Interviewer: A phenylalanine stands out among the acidic and aliphatic side chains of this site on a Rhodococcus anti-sigma factor.

The target sequence is: MTRAITPEPNVDGDESAIELGVHADASQLSVTRAVAATLAAQEDFDIDSIADIRLAIDEACSRLIVRATPGARMVCRFVPSDTEIHVAVTTTTIDRAALDANGFGWHVLNALTDSVSTYQSEAADGVITTTIEFSKRKHGWDE

The starting minibinder is: MELTREERRLLIDSSASAYDHWEERAARNPGDPRIQRKAARVMEAARGVIEEVLEEERRARRR

The two are predicted to dock like this:
Amino acid sequence: MTRAITPEPNVDGDESAIELGVHADASQLSVTRAVAATLAAQEDFDIDSIADIRLAIDEACSRLIVRATPGARMVCRFVPSDTEIHVAVTTTTIDRAALDANGFGWHVLNALTDSVSTYQSEAADGVITTTIEFSKRKHGWDE
Amino acid sequence: MELTREERRLLIDSSASAYDHWEERAARNPGDPRIQRKAARVMEAARGVIEEVLEEERRARRR
Repeated sequence: MTRAITPEPNVDGDESAIELGVHADASQLSVTRAVAATLAAQEDFDIDSIADIRLAIDEACSRLIVRATPGARMVCRFVPSDTEIHVAVTTTTIDRAALDANGFGWHVLNALTDSVSTYQSEAADGVITTTIEFSKRKHGWDE
Repeated sequence: MELTREERRLLIDSSASAYDHWEERAARNPGDPRIQRKAARVMEAARGVIEEVLEEERRARRR
């Protein structure tokens, strides 16, 4: 009996989710990349896909950091599953113009990953929250 | 909106890393048309980011 690994019983998948809160600051990217790489490796992504995930989170975070409000906290949420990893990065931004779905940064993300979306919400006090999210499939799953 | 020097460097470094990685990946996989096409897309988009940031820098310096 070699069931040292519990293959599923994680509740609704939230058990596998990791949430990382950092300052919206370039100095925090090394920790963010390390978390992303570790989670992707645990999910048996190949080396090139792990690199794509790290590059994608760098691009998403960089785009948010340059538009972030002073002192903003940036939250990265990683949700691995059997077929993919989903990543969402969120911070408060200085305006709504920071989000441009047709900009070159979006095209970099779209090229590195299998899906990308962005959205904003605005609170009653005018605070804008911007999220960039992407997913990367496991290529080994297809064949 | 004007970017600081550090913000410009951040955007350039991110895209340059993507460019370099996919250039190498394409070189390792010359017979894989999916990899070649994706490398072309990543490299073109990354170059676009870098050029955009450099253009913003030129505008900021014209003062």

Designer: Its two helices lie against the target's helices. Every structure and outcome here is a model's prediction, plausible but unmeasured.

Interviewer: Does the S17R+R25Q variant bind less well than the starting binder?

Designer: No, it is predicted to bind better and becomes the current lead. Binder S17 only grazes target L55, whereas arginine forms a salt bridge with target D58, despite the target's positive R33 nearby. That gain probably outweighs the bridges position 25 loses to target D48 and D52.

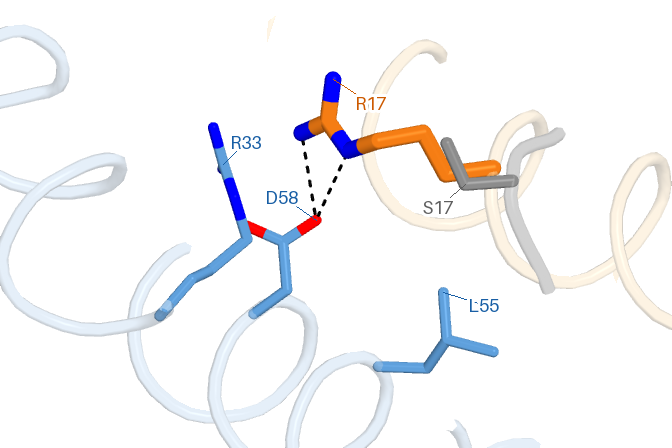
S17R beside target R33, L55 and D58, with the old side chain gray, the new orange and target residues blue. Here and below, any dashes link polar atoms that lie close in one sampled model; a bond that most other predictions lack is treated as absent in the text.

Interviewer: What happens to binding with H21S+W22Y+R41E?

Designer: Predicted binding weakens. The tyrosine keeps a hydrogen bond to target D52, but serine gives up most packing on target A51 and L55, and glutamate hardly reaches target A111. Either loss could be responsible.

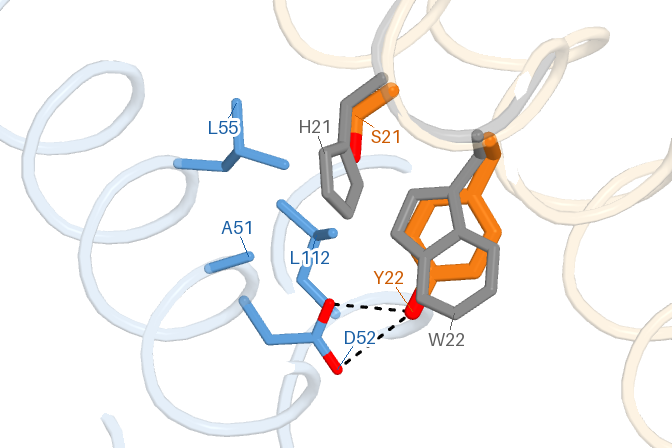
W22Y and H21S beside target A51, D52, L55 and L112.

Interviewer: Suppose V42W+E52Y were present. Would this be a poorer binder?

Designer: Yes, a far poorer one in the model, with no reliable placement. Binder V42 rests against target A111 and L112, where tryptophan may not fit, though binder E52's contact with target F104 is also at stake.

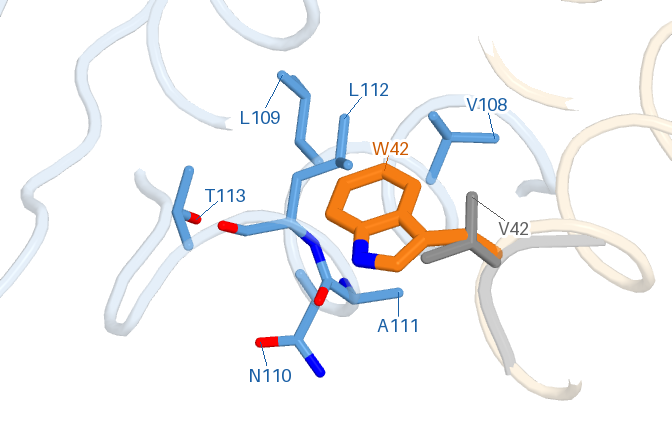
V42W overlaid on the earlier pose, with target V108 through T113.

Interviewer: Does E7N+W22Y+V49G make it bind better?

Designer: No, predicted binding stays about the same, so the current lead stands. Asparagine adds a hydrogen bond to the backbone of target V66, tyrosine keeps the bond to target D52, and glycine loses target F104. Gains and losses may cancel.

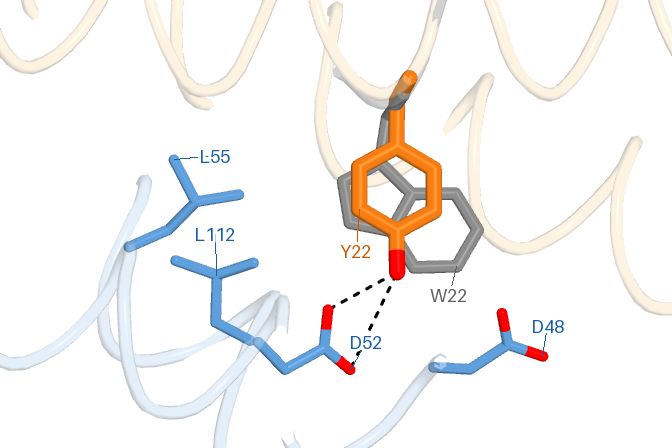
W22Y beside target D48, D52, L55 and L112.

Interviewer: What's the verdict on L10I+S14A+Q25R?

Designer: Favourable: predicted binding improves, and all three carry forward. Isoleucine keeps target A26 and S62 while trading I65 for V66. Alanine stays against target D58 but drops a hydrogen bond to target S62. The restored arginine bridges to target D48 again, a plausible gain, though no mutation is isolated.

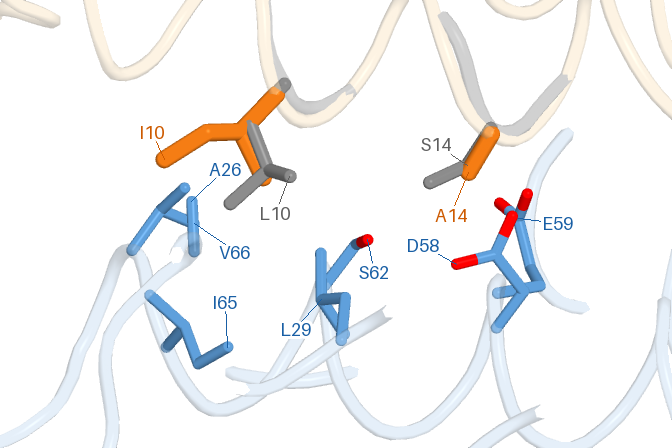
L10I and S14A beside target A26, D58, S62, I65 and V66.

Interviewer: Where does D13G+W22Y stand relative to the current lead?

Designer: Level in predicted binding, so it isn't kept. Binder position 13 has no lasting contact either way. The tyrosine still bonds to target D52 and shifts its packing to target L112, apparently an even trade.

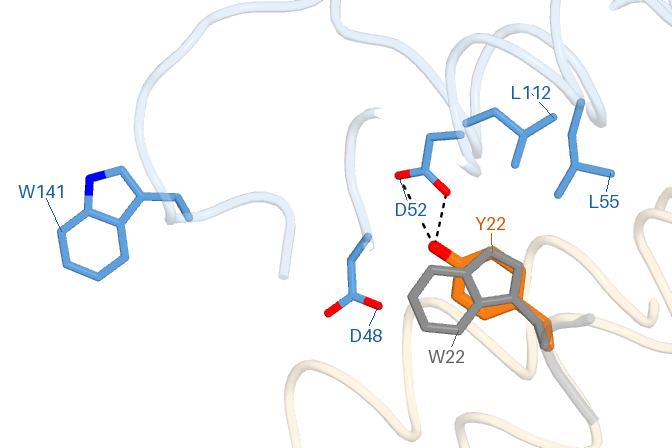
W22Y beside target D48, D52, L112 and W141.

Interviewer: Does the S15Y+P33R candidate bind less well than the current lead?

Designer: Yes, less well, by prediction. Binder S15 hydrogen-bonds to target E59; tyrosine bonds there through its backbone and packs against target E59, G105 and V108. Binder position 33 stays out of contact, while binder E52 loses target F104. These contacts don't clearly explain the decline.

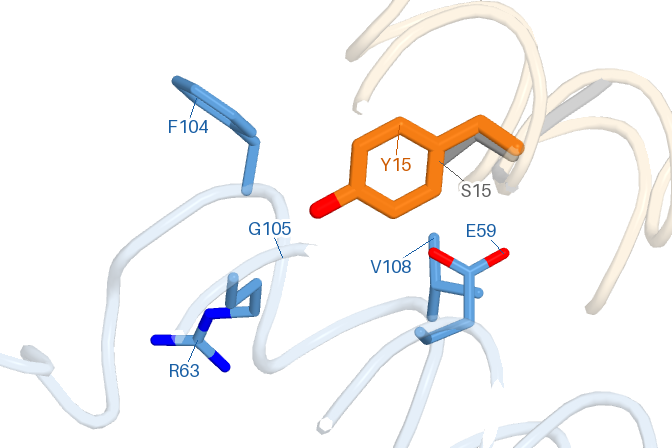
S15Y beside target E59, R63, F104, G105 and V108.

Interviewer: What happens if we go with R17L+A18L+A46F?

Designer: Modelled binding gets much weaker, and no dependable pose emerges. The bridge to target D58 is removed, and larger side chains replace alanines facing target L55 and V108, possibly crowding the interface.

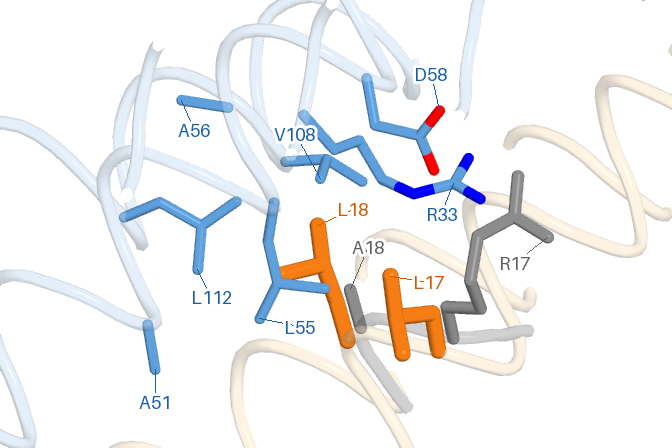
A18L and R17L overlaid on the earlier pose, with target R33, L55 and D58.

Interviewer: Suppose I10D+H21I+K38V were present. Would the binder be poorer?

Designer: Yes, far poorer in the prediction, which cannot place it confidently. Aspartate puts charge against target A26 and V66, and binder H21's ring leaves target A51 and L55. Valine also removes the salt bridge that binder K38 makes with target D52 in the current lead. Each could hurt.

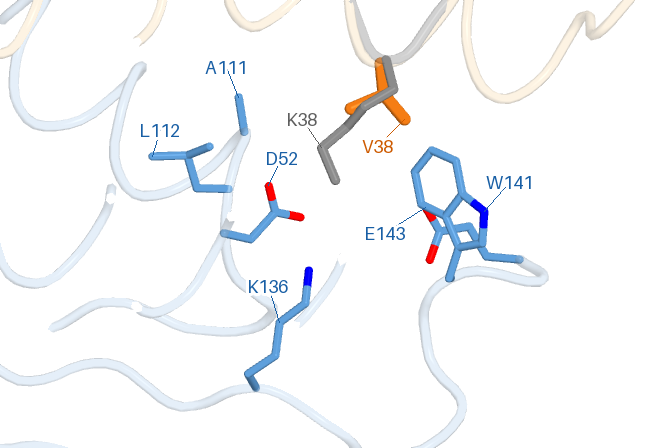
K38V overlaid on the earlier pose, with target D52, K136 and W141.

Interviewer: Does A14Q+K38E improve binding?

Designer: No, it is predicted to bind far worse, without a settled pose. Glutamate would face target D52 with the same charge, and glutamine may be too large for alanine's place against target D58.

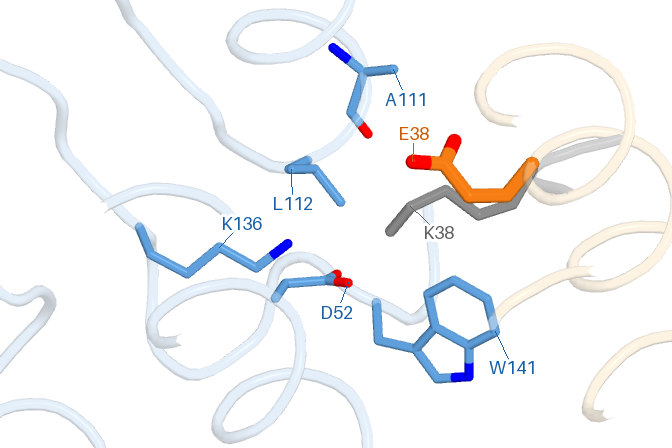
K38E overlaid on the earlier pose, with target D52, K136 and W141.

Interviewer: What's the verdict on R17E+K38W+V49L?

Designer: Unfavourable, with much weaker predicted binding and no trustworthy placement. The positive partners of target D58 and D52 both disappear, which probably matters more than enlarging the side chain against target F104.

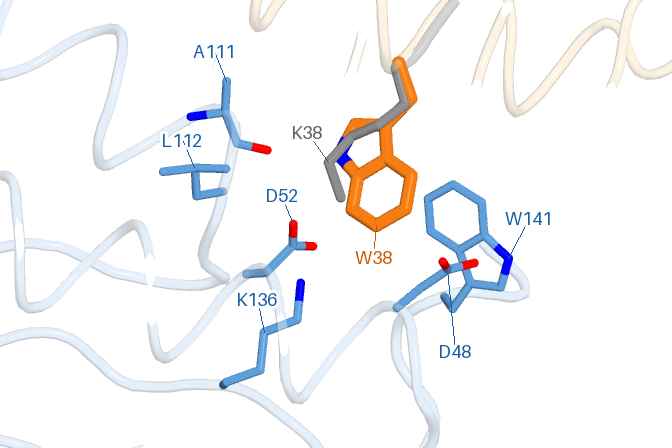
K38W overlaid on the earlier pose, with target D52, K136 and W141.

Interviewer: Where does S15Y+W22Y+V49G stand against the current lead?

Designer: Ahead in predicted binding, and all three are kept. Where serine bonded to target E59, binder Y15 lies against target E59, F104, G105 and V108, hydrogen-bonding to target R63 and the G105 backbone. Binder Y22 holds target D52 and L112, while G49 largely withdraws from target F104.

Each mutation appears in an earlier candidate that brings no gain, so context seems to matter. Perhaps removing the valine lets Y15 reach target F104, although the absence of P33R could also contribute.

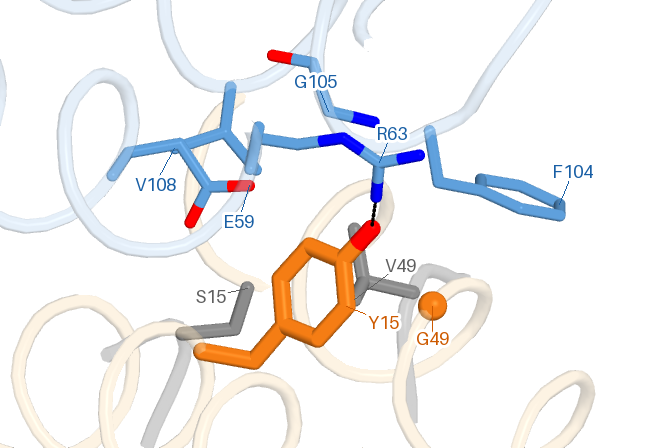
S15Y and V49G beside target E59, R63, F104, G105 and V108.

Interviewer: Does E7I+L11M+E52D bind less well than the current lead?

Designer: Yes, much less well in the model. Binder L11 covers target S62, R63 and V66, but methionine retains only V66, and binder L3 loses that valine. Positions 7 and 52 keep their partners, so leucine's branched shape may be the important loss.

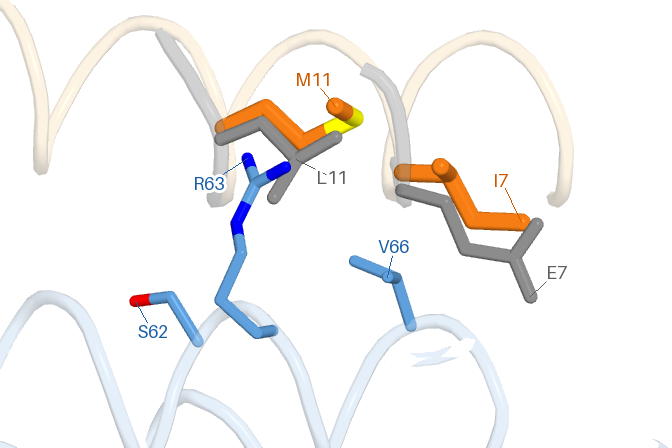
L11M and E7I beside target S62, R63 and V66.

Interviewer: What happens to binding with R17E+K38D+E52Y?

Designer: It is predicted to fall sharply, leaving the pose uncertain. Acids replace the binder's partners for target D58 and D52, probably turning attraction into repulsion. The tyrosine's effect near target F104 can't be separated out.

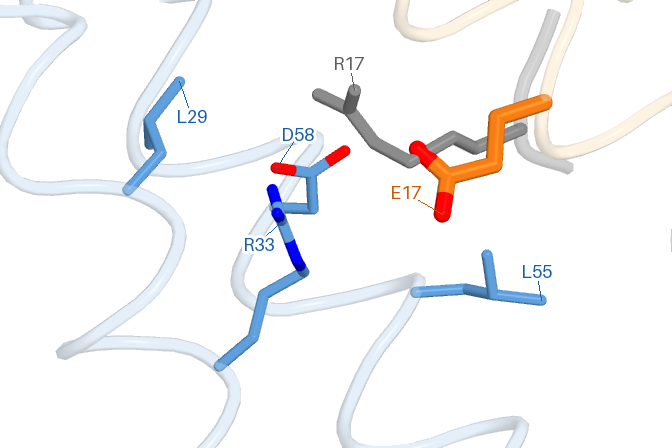
R17E overlaid on the earlier pose, with target L29, R33, L55 and D58.

Interviewer: Suppose K38F+E52R were present. Would this become a poorer binder?

Designer: Yes, a much poorer one by prediction, with no convincing pose. Phenylalanine cannot replace lysine's bridge to target D52, and arginine alters the residue against target F104. Every candidate replacing binder K38 fares badly, though always with other mutations present.

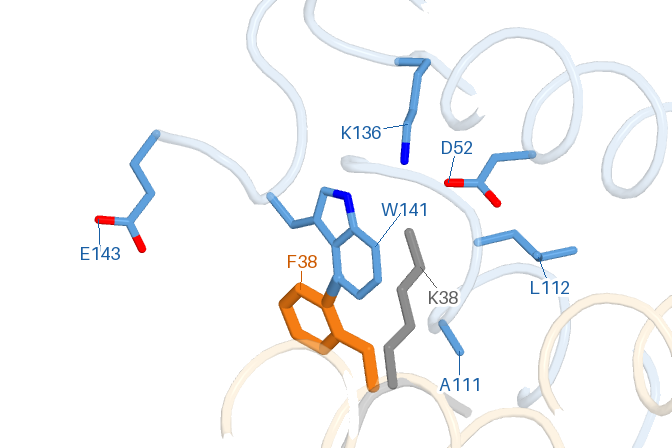
K38F with target D52, L112, K136 and W141.

Interviewer: Does I10Y+Y15L+R41L make it bind better?

Designer: No, computed binding is far worse. Binder Y10 keeps target A26 but loses S62 and V66. Binder L15 lacks tyrosine's hydrogen bonds and only skims the surface, and L41 scarcely meets target A111. Hydrophobicity alone seems no substitute for fit.

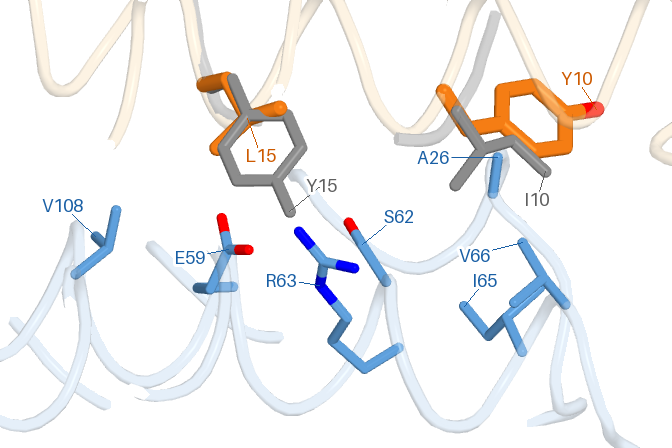
Y15L and I10Y beside target A26, E59, R63, V66 and V108.

Interviewer: What's the verdict on M1D+H21R+V42P?

Designer: Unfavourable: predicted binding is much weaker, and the placement is unresolved. Proline probably disrupts the binder helix at target A111, and arginine may fit poorly in histidine's place on target A51 and L55. Binder M1's packing against target R67 is also at risk.

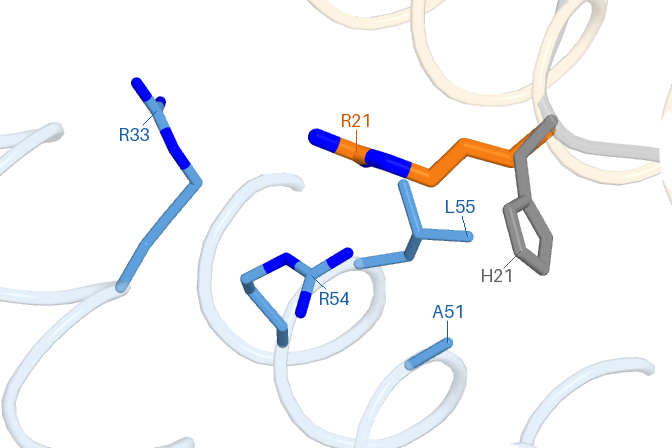
H21R overlaid on the earlier pose, with target R33, A51, R54 and L55.

Interviewer: Where does L3M+A14L stand relative to the current lead?

Designer: Far behind in predicted binding. Methionine loses target V66. Leucine touches target E59 as well as D58, but binder I10 and L11 lose target S62, and L11 also loses target V66. The extra bulk may lift the helix away, and new salt bridges from binder R25 and R28 don't compensate.

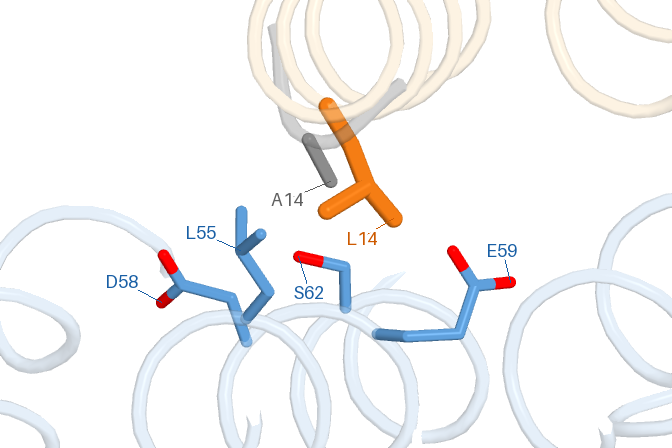
A14L beside target L55, D58, E59 and S62.

Interviewer: Does M1T+Y15F+A46L bind less well than the current lead?

Designer: Yes, it is expected to bind far less well. Phenylalanine keeps target E59 and G105 but loses the hydrogen bonds and the packing on target F104 and V108, suggesting tyrosine's hydroxyl matters. However, binder L46 now presses on target V108 and may interfere, and binder R41 loses target A111. Threonine swaps packing on target R67 for a backbone hydrogen bond.

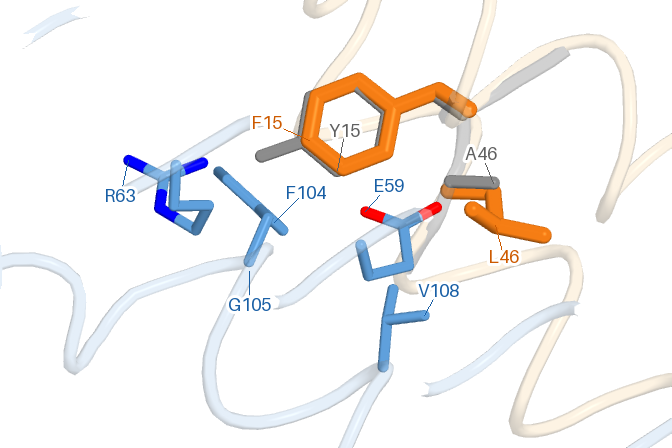
Y15F and A46L beside target E59, R63, F104, G105 and V108.

Interviewer: Which design comes out best?

Designer: The one carrying L10I+S14A+S15Y+S17R+W22Y+V49G, with R25 restored. It is predicted to bind far better than the start, with a confidently modelled interface.

Its sequence is: MELTREERRILIDAYARAYDHYEERAARNPGDPRIQRKAARVMEAARGGIEEVLEEERRARRR

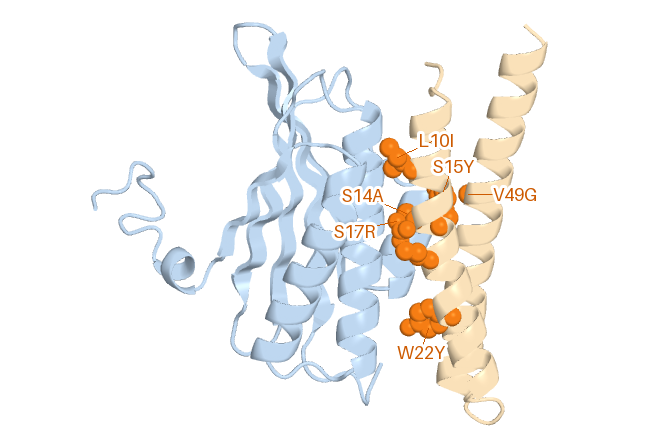
The final complex, with the target pale blue, the binder pale orange and side chains that differ from the start as orange spheres.

Interviewer: What does this target want from a binder?

Designer: The predictions favour positive side chains at binder positions 17, 25 and 38, facing target D58, D48 and D52 respectively. They favour aliphatic L3, I10 and L11 around target V66, and H21 against target A51 and L55. Tyrosine at 15 supplies both packing and hydrogen bonds, and comes out ahead alongside Y22 and a small G49. Position 22 appears to accept either tryptophan or tyrosine as a hydrogen-bond donor to target D52.

Because the mutations come in groups, individual blame is an inference. Still, the predictions argue against acids at binder positions 10, 17 and 38, bulk at 14, 18, 42 and 46, proline within the second helix, and replacing Y15 with a side chain that lacks its hydroxyl.